The starting design is a nanobody (VHH) against a DUF6265 domain-containing protein from Pseudoxanthomas. All structures and effects on binding described here are computed with a model, not measured.

Target sequence: MKRLATFFLAVSTTWMATSASANDLDWLAGHWCGQRGKTFSEETWMAPRGGLLIGMHRDTRDGRAAGFEFMRIAQQDGRWVLLAQPGGGAVTAFPAQSVAQDRVVFANPAHDFPKRVIYSRSDADTLHARVDDGRDDGKALEWTWRRDCDAPPSP

Starting nanobody: QVQLVESGGGLVQPGGSLRLSCAASGFTFNEYVMNWVRQPPGKGLEWVSAIWHNGDFKYYADSVEGRFTIIRDNDKKMVYLQMTSLKTEDTAVYYCARVSSLLHGHWEIPPKPEGQGTQVTVSS

Structure prediction before any mutation:
């Protein structure tokens, strides 16, 4: 009695995340800022070097500090990963879901909110930022920032 | 396992005071921004207050600023909300919550509660 071993070919649909390149996020570098309601927000990003961008976010409200975050975008296993530290605390990781010439989507579906952090550039001096619940039509916060904008007058 | 246990709620007259407590366990407490949020009857969740890791920054919703004080004790892993000059519109279930994501809009999108909350009722 010969037993035929049936090999099932498991077709793994691997999500091929965009491989990181040294120049992928050059467009993010700079000082970006703008007013949103009562809050003046700013983000500064160092240019990519050695697979790392270093950044920070500061909010001010009515002329007073209202919060900050430390951030990195680092290569991990050939992917860009956003590493966010609100108030310098615990790290939350958002691996890049997509990387394009003028847009990057970082996603963590396991995180409550936000599930996505999205940067896009519409021109040399305008950066858009969005955080959302993972849905284009879902809960979101959005910013439109200018490069090197004027801060509100000091009180 | 993360646990946030709220207590100290009750029935109080307008103009009265209460102090809410939140006992935290199961995570590195001093690495999180801690928040109070509330759910008024028949309404969605509202952000109330936040306090940064070592207490350097404290923030309040416009509706409670000047009346409520947020306090943390990192050694005891406790967050408090001292409420004074209470109004009927402060009636809600109060929750503490932690934030470990990007700092932005916690007052616009309140963090998800992880505890059962404590009821505050302000009525004459």
């Amino acid at each position: 009695m010969k037993r035929l071993a049936t090999f099932f070919l498991a077709v793994s649909t691997t999500w091929m995340a965009t491989s990181a390149s040294a120049n992928d996020l050059d467009w993010l570098a700079g000082h970006w800022c703008g007013q949103r309601g009562k809050t003046f927000s700013e983000e500064t990003w160092m240019a990519p070097r050695g697979g790392l961008l270093i950044g920070m976010h500061r909010d001010t409200r009515d002329g007073r500090a209202a919060g900050f975050e430390f951030m990195r975008i680092a290569q991990q296993d050939g992917r860009w990963v956003l590493l966010a530290q609100p108030g310098g605390g615990a790290v939350t990781a958002f691996p890049a879901q997509s990387v394009a010439q003028d847009r990057v989507v970082f996603a963590n579906p396991a995180h409550d909110f936000p599930k996505r952090v999205i940067y896009s550039r519409s021109d040399a001096d305008t950066l858009h930022a969005r955080v959302d619940d993972g849905r284009d039509d879902g809960k979101a916060l959005e910013w439109t920032w200018r490069r090197d904008c004027d801060a509100p007058p000091s009180p | 396992q993360v646990q946030l246990v709220e207590s100290g709620g009750g029935l109080v007259q307008p103009g009265g005071s209460l102090r809410l407590s939140c006992a935290a366990s199961g995570f590195t407490f001093n690495e999180y921004v801690m928040n109070w949020v509330r759910q008024p009857p028949g309404k969605g969740l509202e952000w109330v207050s936040a306090i940064w890791h070592n207490g350097d920054f404290k923030y309040y919703a416009d509706s409670v600023e000047g009346r409520f004080t947020i306090i943390r004790d990192n050694d005891k892993k406790m967050v408090y909300l001292q409420m004074t000059s209470l109004k009927t519109e402060d009636t809600a279930v109060y929750y503490c919550a932690r934030v470990s994501s990007l700092l932005h809009g916690h007052w616009e999108i309140p963090p998800k509660p992880e505890g059962q909350g404590t009821q505050v009722t302000v009525s004459s």

Numbering is sequential along each chain and follows no antibody scheme. The nanobody lies across target strands and their adjoining loops. In and around its CDR2, Trp52, Phe57 and Tyr59 cover target residues Ala65 to Phe68. In CDR3, the Leu103 backbone hydrogen-bonds to target Glu69, His104 rests on target Trp143, and Ile109 meets target Phe113, Lys139 and Leu141. Binder Asp62 and Glu108 form salt bridges with target Lys38 and Arg36, respectively.

All mutations are in the binder. Each variant is built from and compared with the reference, the best design up to that point.

## Variant 1

Combining p.Ser100Ile, p.Ser101Ala, p.Gly105Tyr and p.Ile109Glu lowers predicted affinity. The original serines hydrogen-bond to target Thr92 and Phe113, and Ile109 covers a largely nonpolar patch where a carboxylate is probably unwelcome. The variant cannot be placed reliably on the target, so its new contacts are unknown.

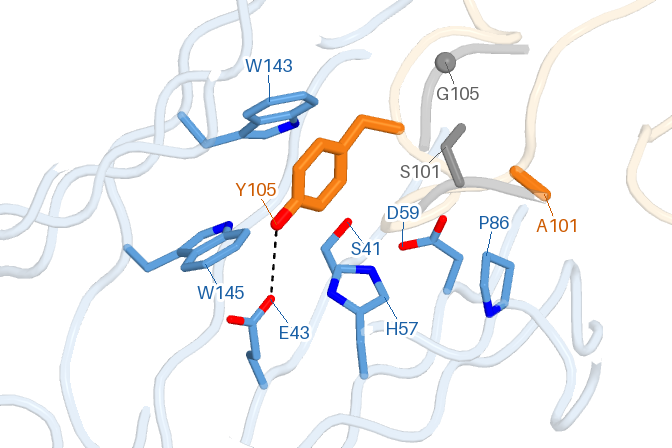
Mutations p.Gly105Tyr and p.Ser101Ala, with old side chains gray, new ones orange, and target residues, including His57, Pro86 and Trp143, blue. These views use one predicted model apiece and draw its polar contacts as dashes; the text goes by what most predictions agree on, which may be fewer bonds.

## Variant 2

With p.Asp56Glu, p.Lys58Thr, p.His104Tyr and p.Gly105Pro, predicted affinity is higher, and all four mutations enter the reference. Position 104 moves from target Trp143 to Phe113, Pro114 and Leu141. Binder Pro105 rests on target Leu141 and Trp143, where glycine only grazed the leucine. Positions 56 and 58 make no lasting contact before or after, so fuller coverage of this hydrophobic patch is the likely explanation, although no mutation is isolated.

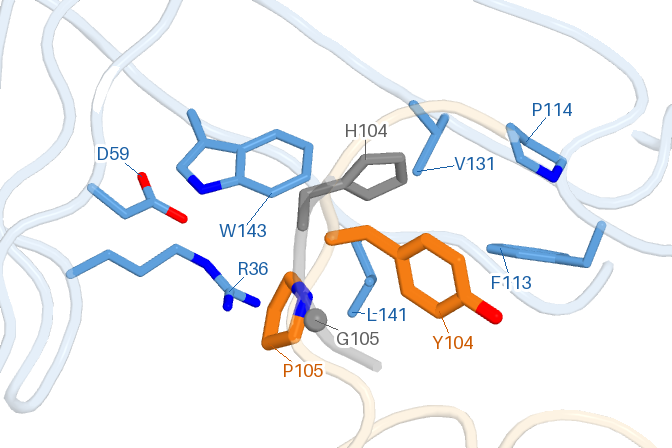
Mutations p.His104Tyr and p.Gly105Pro with target Phe113, Pro114, Leu141 and Trp143.

## Variant 3

The variant carrying p.Leu102Phe and p.Tyr104Ile is a poorer predicted binder. At position 102, the ring keeps target Glu69 but exchanges Val117 for Met71, Ala84 and Pro86. Binder Ile104 loses the tyrosine's contact with target Leu141. Excess bulk at 102, shorter reach at 104, or both may be responsible.

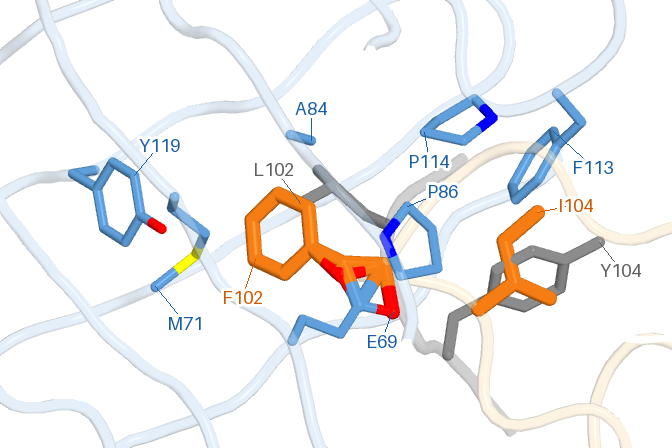
Mutations p.Leu102Phe and p.Tyr104Ile with target Glu69, Met71, Phe113 and Pro114.

## Variant 4

Predicted affinity is lower with p.Ile109Leu and p.Lys112Gln. Leucine meets the same target residues as isoleucine, whereas glutamine gives up the lysine's contact with target Asp112, possibly removing a favorable charge attraction. The backbone hydrogen bond from binder Ser100 to target Thr92 also disappears.

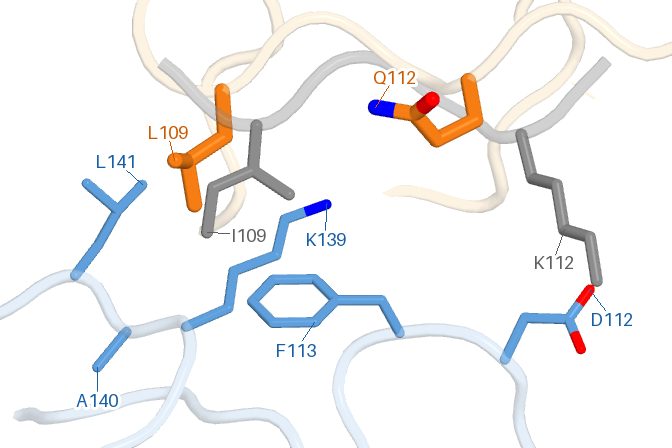
Mutations p.Ile109Leu and p.Lys112Gln with target Asp112, Phe113, Lys139 and Leu141.

## Variant 5

Together, p.Ser101Tyr and p.Tyr104Ile give a poorer predicted binder. Position 101 trades hydrogen bonds with target His111 and the Phe113 backbone for one with target Glu69, and Ile104 again falls short of target Leu141. Binder Leu102 also loses target Glu69 and Val117, suggesting that the large ring next to it rearranges the loop.

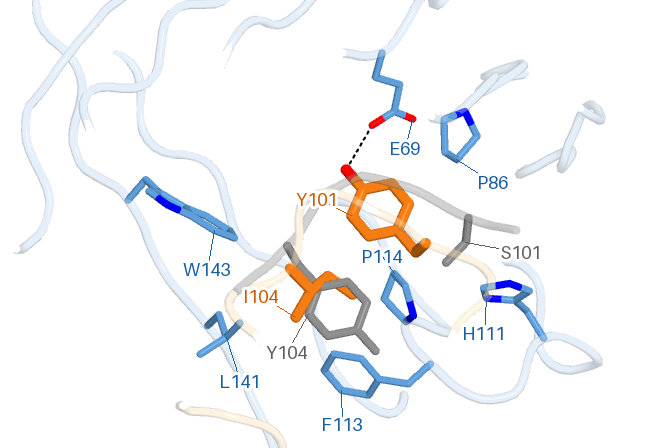
Mutations p.Ser101Tyr and p.Tyr104Ile with target Glu69, His111, Phe113 and Pro114.

## Variant 6

On its own, p.Ile109Leu lowers predicted affinity. Either isomer lies against target Phe113, Lys139 and Leu141, so local contacts do not explain the result. The altered branching may shift the loop: binder Ser101 and Lys112 lose their packing against target His111 and Asp112, respectively, although binder Glu65 gains a salt bridge to target Arg64.

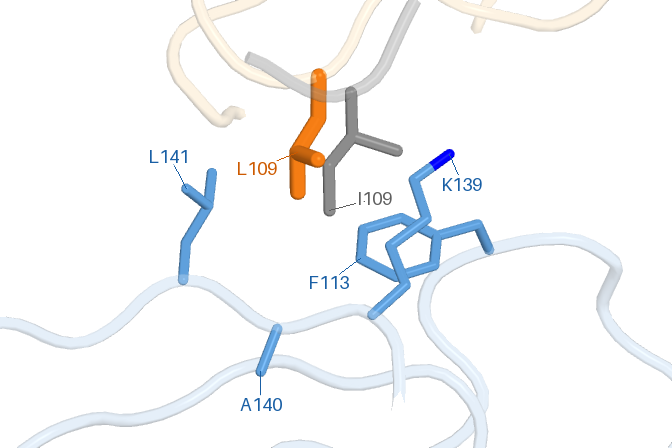
Mutation p.Ile109Leu with target Phe113, Lys139 and Leu141.

## Variant 7

The p.Trp52Tyr variant is a better predicted binder and becomes the reference. Tryptophan lies against target Gly67, Phe68 and Gly87. Tyrosine gives up Gly67 but adds a hydrogen bond to the Phe68 backbone, so a smaller ring bearing a hydroxyl appears to suit this accessible main chain. Elsewhere, binder Tyr32 reaches target Ala90 and binder Glu65 pairs with target Arg64, although the like-charged Asp62 residues of the two chains draw close.

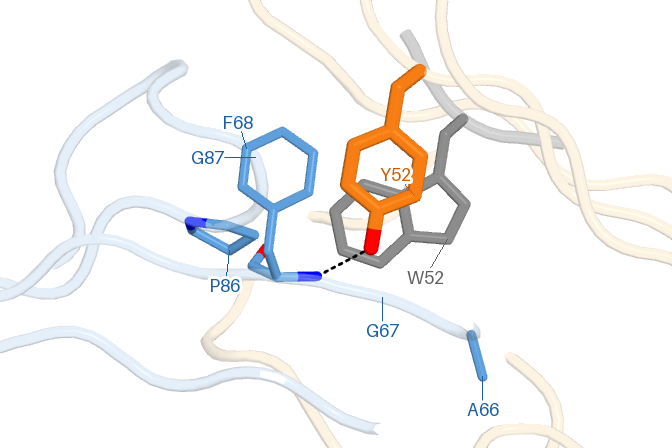
Mutation p.Trp52Tyr with target Gly67, Phe68 and Gly87.

## Variant 8

Introducing p.Pro105Ile results in lower predicted affinity. Isoleucine keeps target Leu141 but exchanges Trp143 for Phe113. Neighboring binder residues also lose packing, Leu103 against target Glu69 and Tyr104 against target Pro114. Proline restricts the backbone and may hold this loop in a shape that hydrophobicity alone cannot maintain.

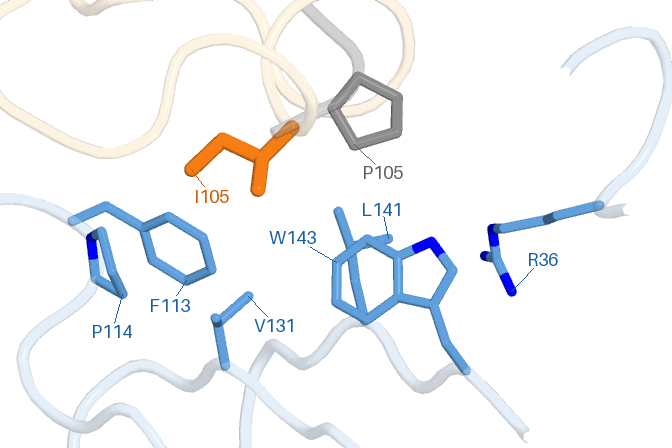
Mutation p.Pro105Ile with target Phe113, Leu141 and Trp143.

## Variant 9

The combination of p.Phe57Pro, p.Tyr59Gly, p.Pro105Lys and p.Ile109Pro is a far poorer predicted binder. No dependable arrangement of the complex emerges. The mutations remove aromatic rings from the target's Ala65 to Phe68 strand and replace residues covering target Leu141, plausibly undermining both regions at once.

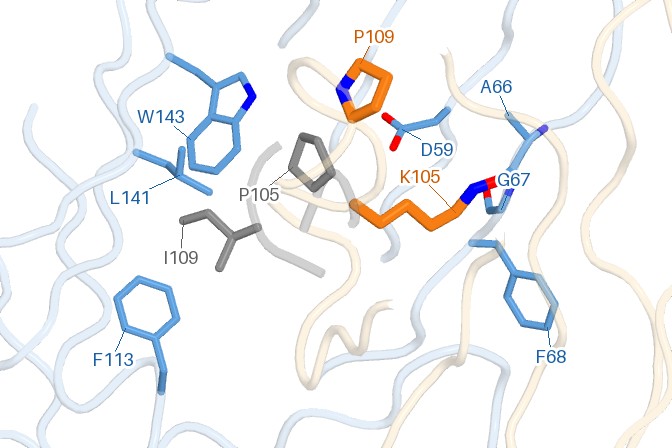
Mutations p.Pro105Lys and p.Ile109Pro with target Phe113, Leu141 and Trp143.

## Variant 10

With p.Tyr32Phe, p.Phe57Ile, p.Tyr104Phe and p.Trp107Leu, predicted affinity is much lower. Position 32 loses target Ala90, position 57 keeps only Phe68 of its target strand, and position 107 retains target Arg61 but not Thr39. Binder Phe104 leaves the tyrosine's site for target Glu43, His57, Val131 and Trp143. Ring shape and hydroxyl groups may both matter, but their effects cannot be separated here.

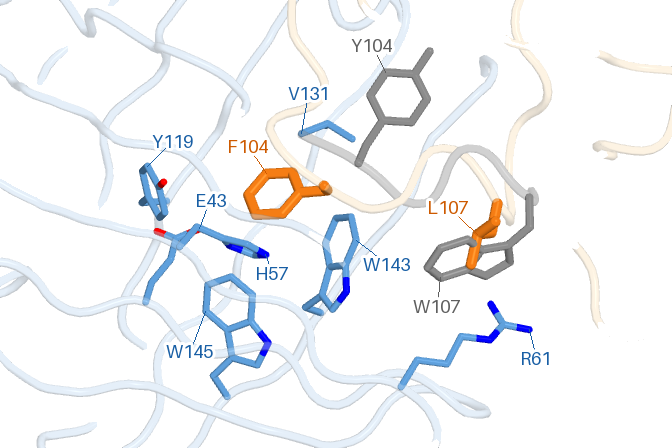
Mutations p.Tyr104Phe and p.Trp107Leu with target Glu43, His57, Arg61 and Trp143.

## Variant 11

Pairing p.Phe57Tyr with p.Ile109Leu yields a much poorer predicted binder. Position 109 keeps its partners, but Tyr57 loses target Ala65, Ala66 and Gly67, retaining only Phe68. The added hydroxyl may keep the ring from lying along these small residues. Binder Tyr32 and Val99 also part from target Ala90 and Pro86, respectively.

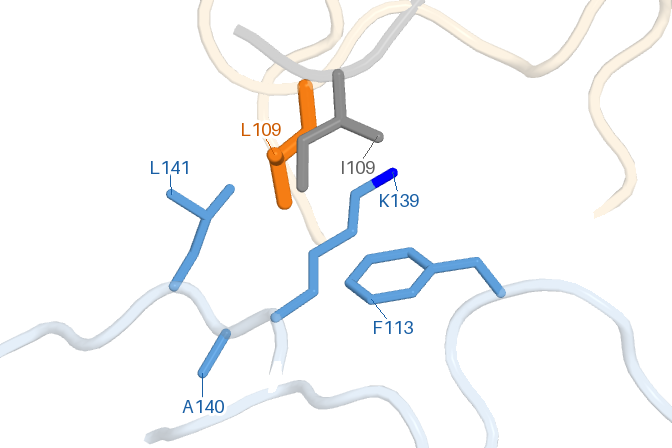
Mutation p.Ile109Leu with target Phe113, Lys139, Ala140 and Leu141.

## Variant 12

The mutations p.Tyr32Glu, p.Ser100Thr, p.Leu103Ser and p.Trp107His jointly lower predicted affinity. Binder Ser103 preserves the backbone hydrogen bond to target Glu69 but not leucine's packing along target Gly67 to Glu69. Position 100 loses its bond to target Thr92, while positions 32 and 107 now only brush target Ala90 and Arg61. The cost probably reflects a general thinning of the interface.

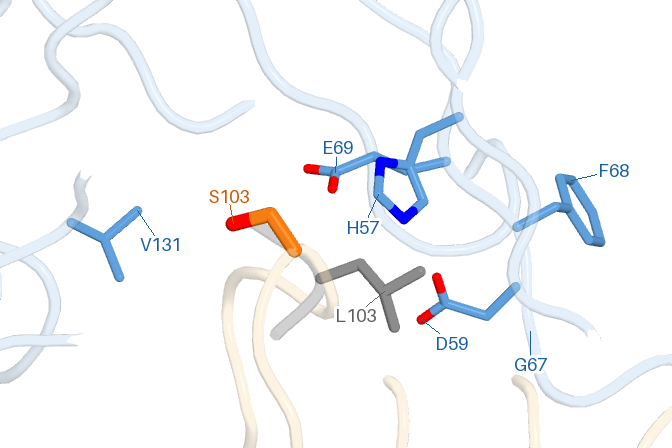
Mutation p.Leu103Ser with target Gly67, Phe68 and Glu69.

## Variant 13

When p.Ser101His accompanies p.Leu103Thr, predicted affinity is far lower. Histidine lies against target Phe113 and Pro114 but lacks serine's hydrogen bond to the Phe113 backbone. Threonine keeps only the backbone bond to target Glu69. Binder Tyr104 also loses target Phe113, perhaps crowded out by the histidine.

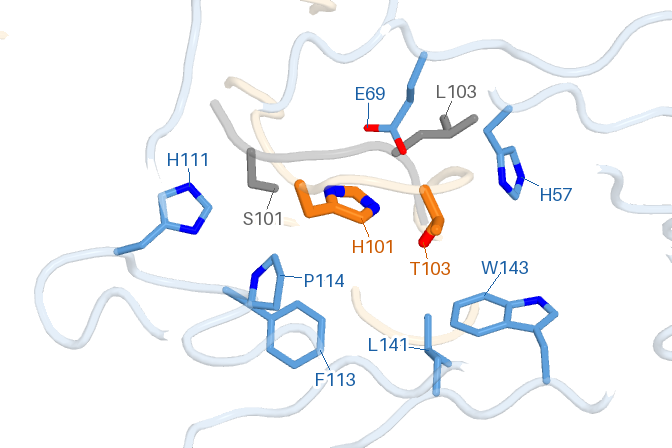
Mutations p.Leu103Thr and p.Ser101His with target Glu69, Phe113 and Pro114.

## Variant 14

Tested alone on the reference that now includes Tyr52, p.Ile109Leu again gives a poorer predicted binder. Its contacts are unchanged and offer no explanation. The loss is smaller than in variant 11, which differs only by p.Phe57Tyr, implying that the tyrosine carries a cost of its own.

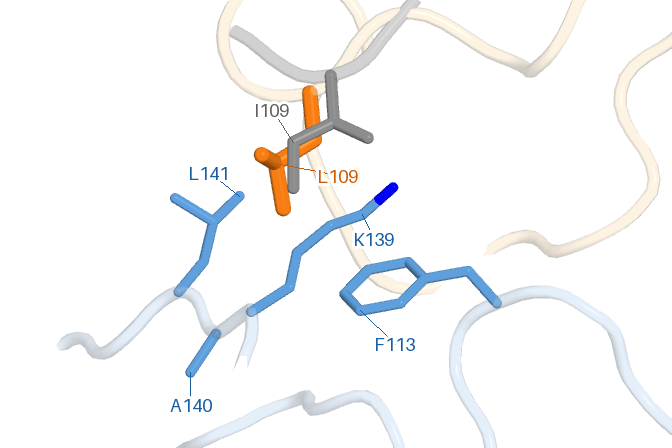
Mutation p.Ile109Leu beside target Phe113, Lys139 and Leu141.

## Variant 15

The single mutation p.Leu103Thr lowers predicted affinity. The backbone bond to target Glu69 survives, but packing along target Gly67 to Glu69 is lost, suggesting that this site favors a longer, nonpolar side chain. The larger drop in variant 13 points to an additional penalty from p.Ser101His.

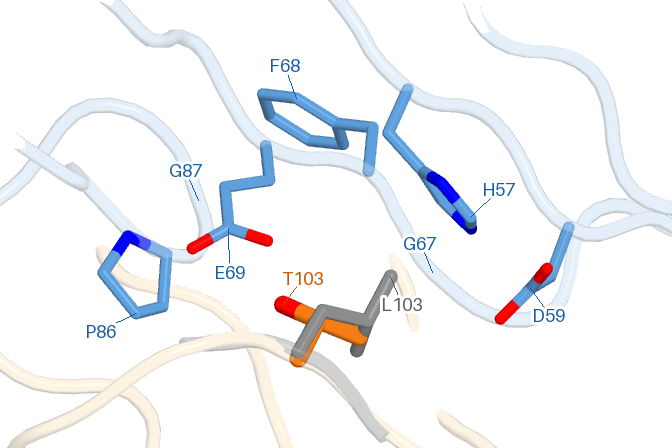
Mutation p.Leu103Thr with target Gly67, Phe68 and Glu69.

## Variant 16

A nanobody bearing p.Phe57Tyr, p.Tyr59Trp, p.Ser100Phe and p.Leu103Ser is a far poorer predicted binder. Its placement is too uncertain to assign contacts. In the reference, Phe57, Tyr59 and Leu103 together cover target Ala65 to Glu69, so disruption along this strand is plausible, as is crowding from the new ring at position 100.

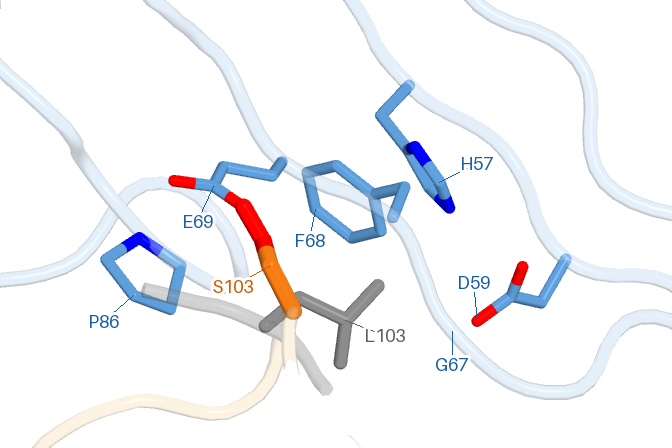
Mutation p.Leu103Ser with target Gly67, Phe68, Glu69 and Pro86.

## Variant 17

After p.Tyr32Pro, p.Tyr59Asn, p.Ser101Lys and p.Ile109Trp, predicted affinity is much lower. Some contacts are new: Asn59 hydrogen-bonds to the target Ala66 backbone, Lys101 meets target Thr92 and His111, and Trp109 adds target Ala140. These apparently cannot offset the losses. Position 32 leaves target Ala90, and binder positions 31, 52 and 101 lose hydrogen bonds to the target backbone at Ala90, Phe68 and Phe113, respectively.

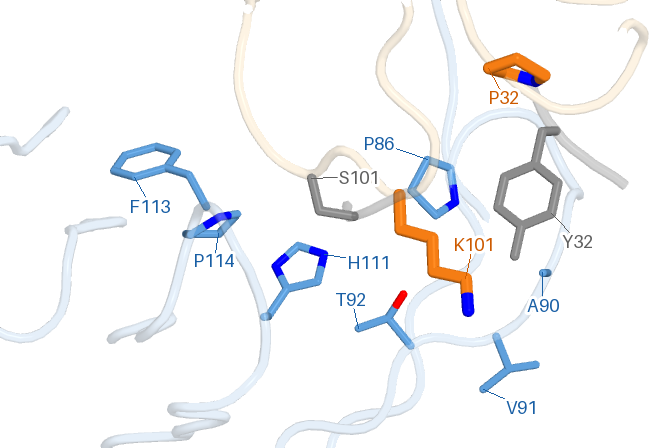
Mutations p.Ser101Lys and p.Tyr32Pro with target Ala90, Thr92, His111 and Phe113.

## Variant 18

With p.Asn30Ser and p.Leu102Gly, predicted affinity is higher, and both mutations are retained. Position 30 has no persistent target contact in either form. Glycine gives up leucine's packing against target Phe94, Pro114 and Val117, but its backbone hydrogen-bonds to target Glu69, and binder Leu103 now reaches target Val117. Removing the side chain may let the loop settle closer, although the glycine is not tested alone.

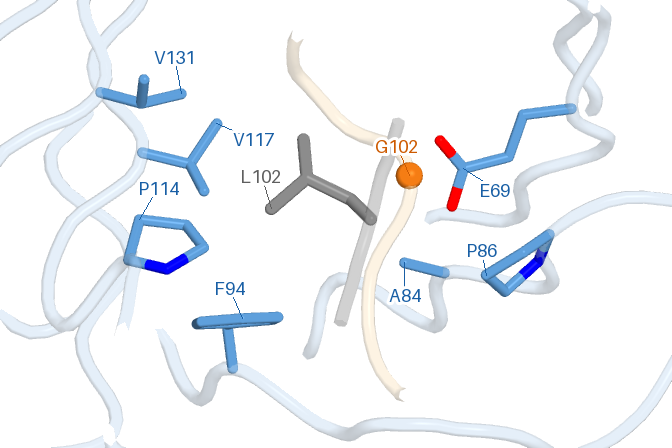
Mutation p.Leu102Gly with target Glu69, Phe94, Pro114 and Val117.

## The resulting design and the target's preferences

Variant 18 is the best design overall and a far better predicted binder than the start, with a confidently modelled interface. It carries p.Asn30Ser, p.Trp52Tyr, p.Asp56Glu, p.Lys58Thr, p.Leu102Gly, p.His104Tyr and p.Gly105Pro.

Final nanobody: QVQLVESGGGLVQPGGSLRLSCAASGFTFSEYVMNWVRQPPGKGLEWVSAIYHNGEFTYYADSVEGRFTIIRDNDKKMVYLQMTSLKTEDTAVYYCARVSSGLYPHWEIPPKPEGQGTQVTVSS

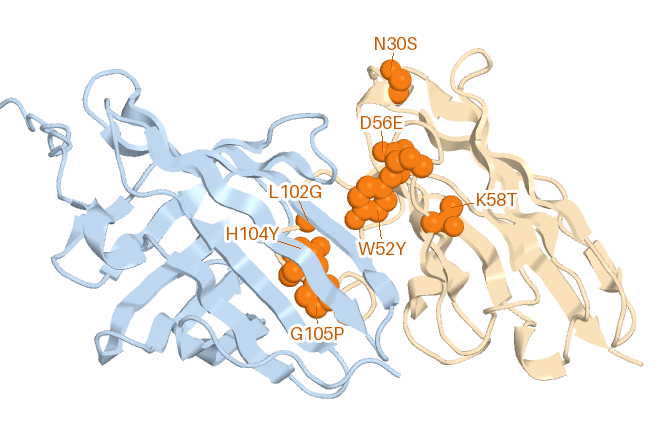
The final complex, with the target pale blue, the binder pale orange and side chains that differ from the start as orange spheres.

The predictions favor close coverage of the target's hydrophobic patch around Phe113, Pro114, Leu141 and Trp143, using tyrosine at binder position 104, proline at 105 and β-branched isoleucine at 109. Along the target's Ala65 to Phe68 strand they favor aromatic rings: a hydrogen-bonding tyrosine at binder position 52 and phenylalanine at 57, with Tyr59 alongside.

Near target Glu69, the preferred CDR3 has small residues at positions 100 to 102, leaving its backbone available for hydrogen bonds, followed by a nonpolar leucine at 103. Binder Glu31 and Tyr32 hold target Ala90, binder Trp107 rests on target Thr39 and Arg61, and binder Glu65 and Glu108 complement target Arg64 and Arg36.

The clearest substitutions to avoid are threonine at 103, isoleucine at 105, leucine at 109, tyrosine at 57 and histidine at 101. Added bulk at 100 or 102 is also suspect, though tested only in combinations. For this target, the predictions favor precise side-chain shape and backbone hydrogen bonding over size or hydrophobicity alone.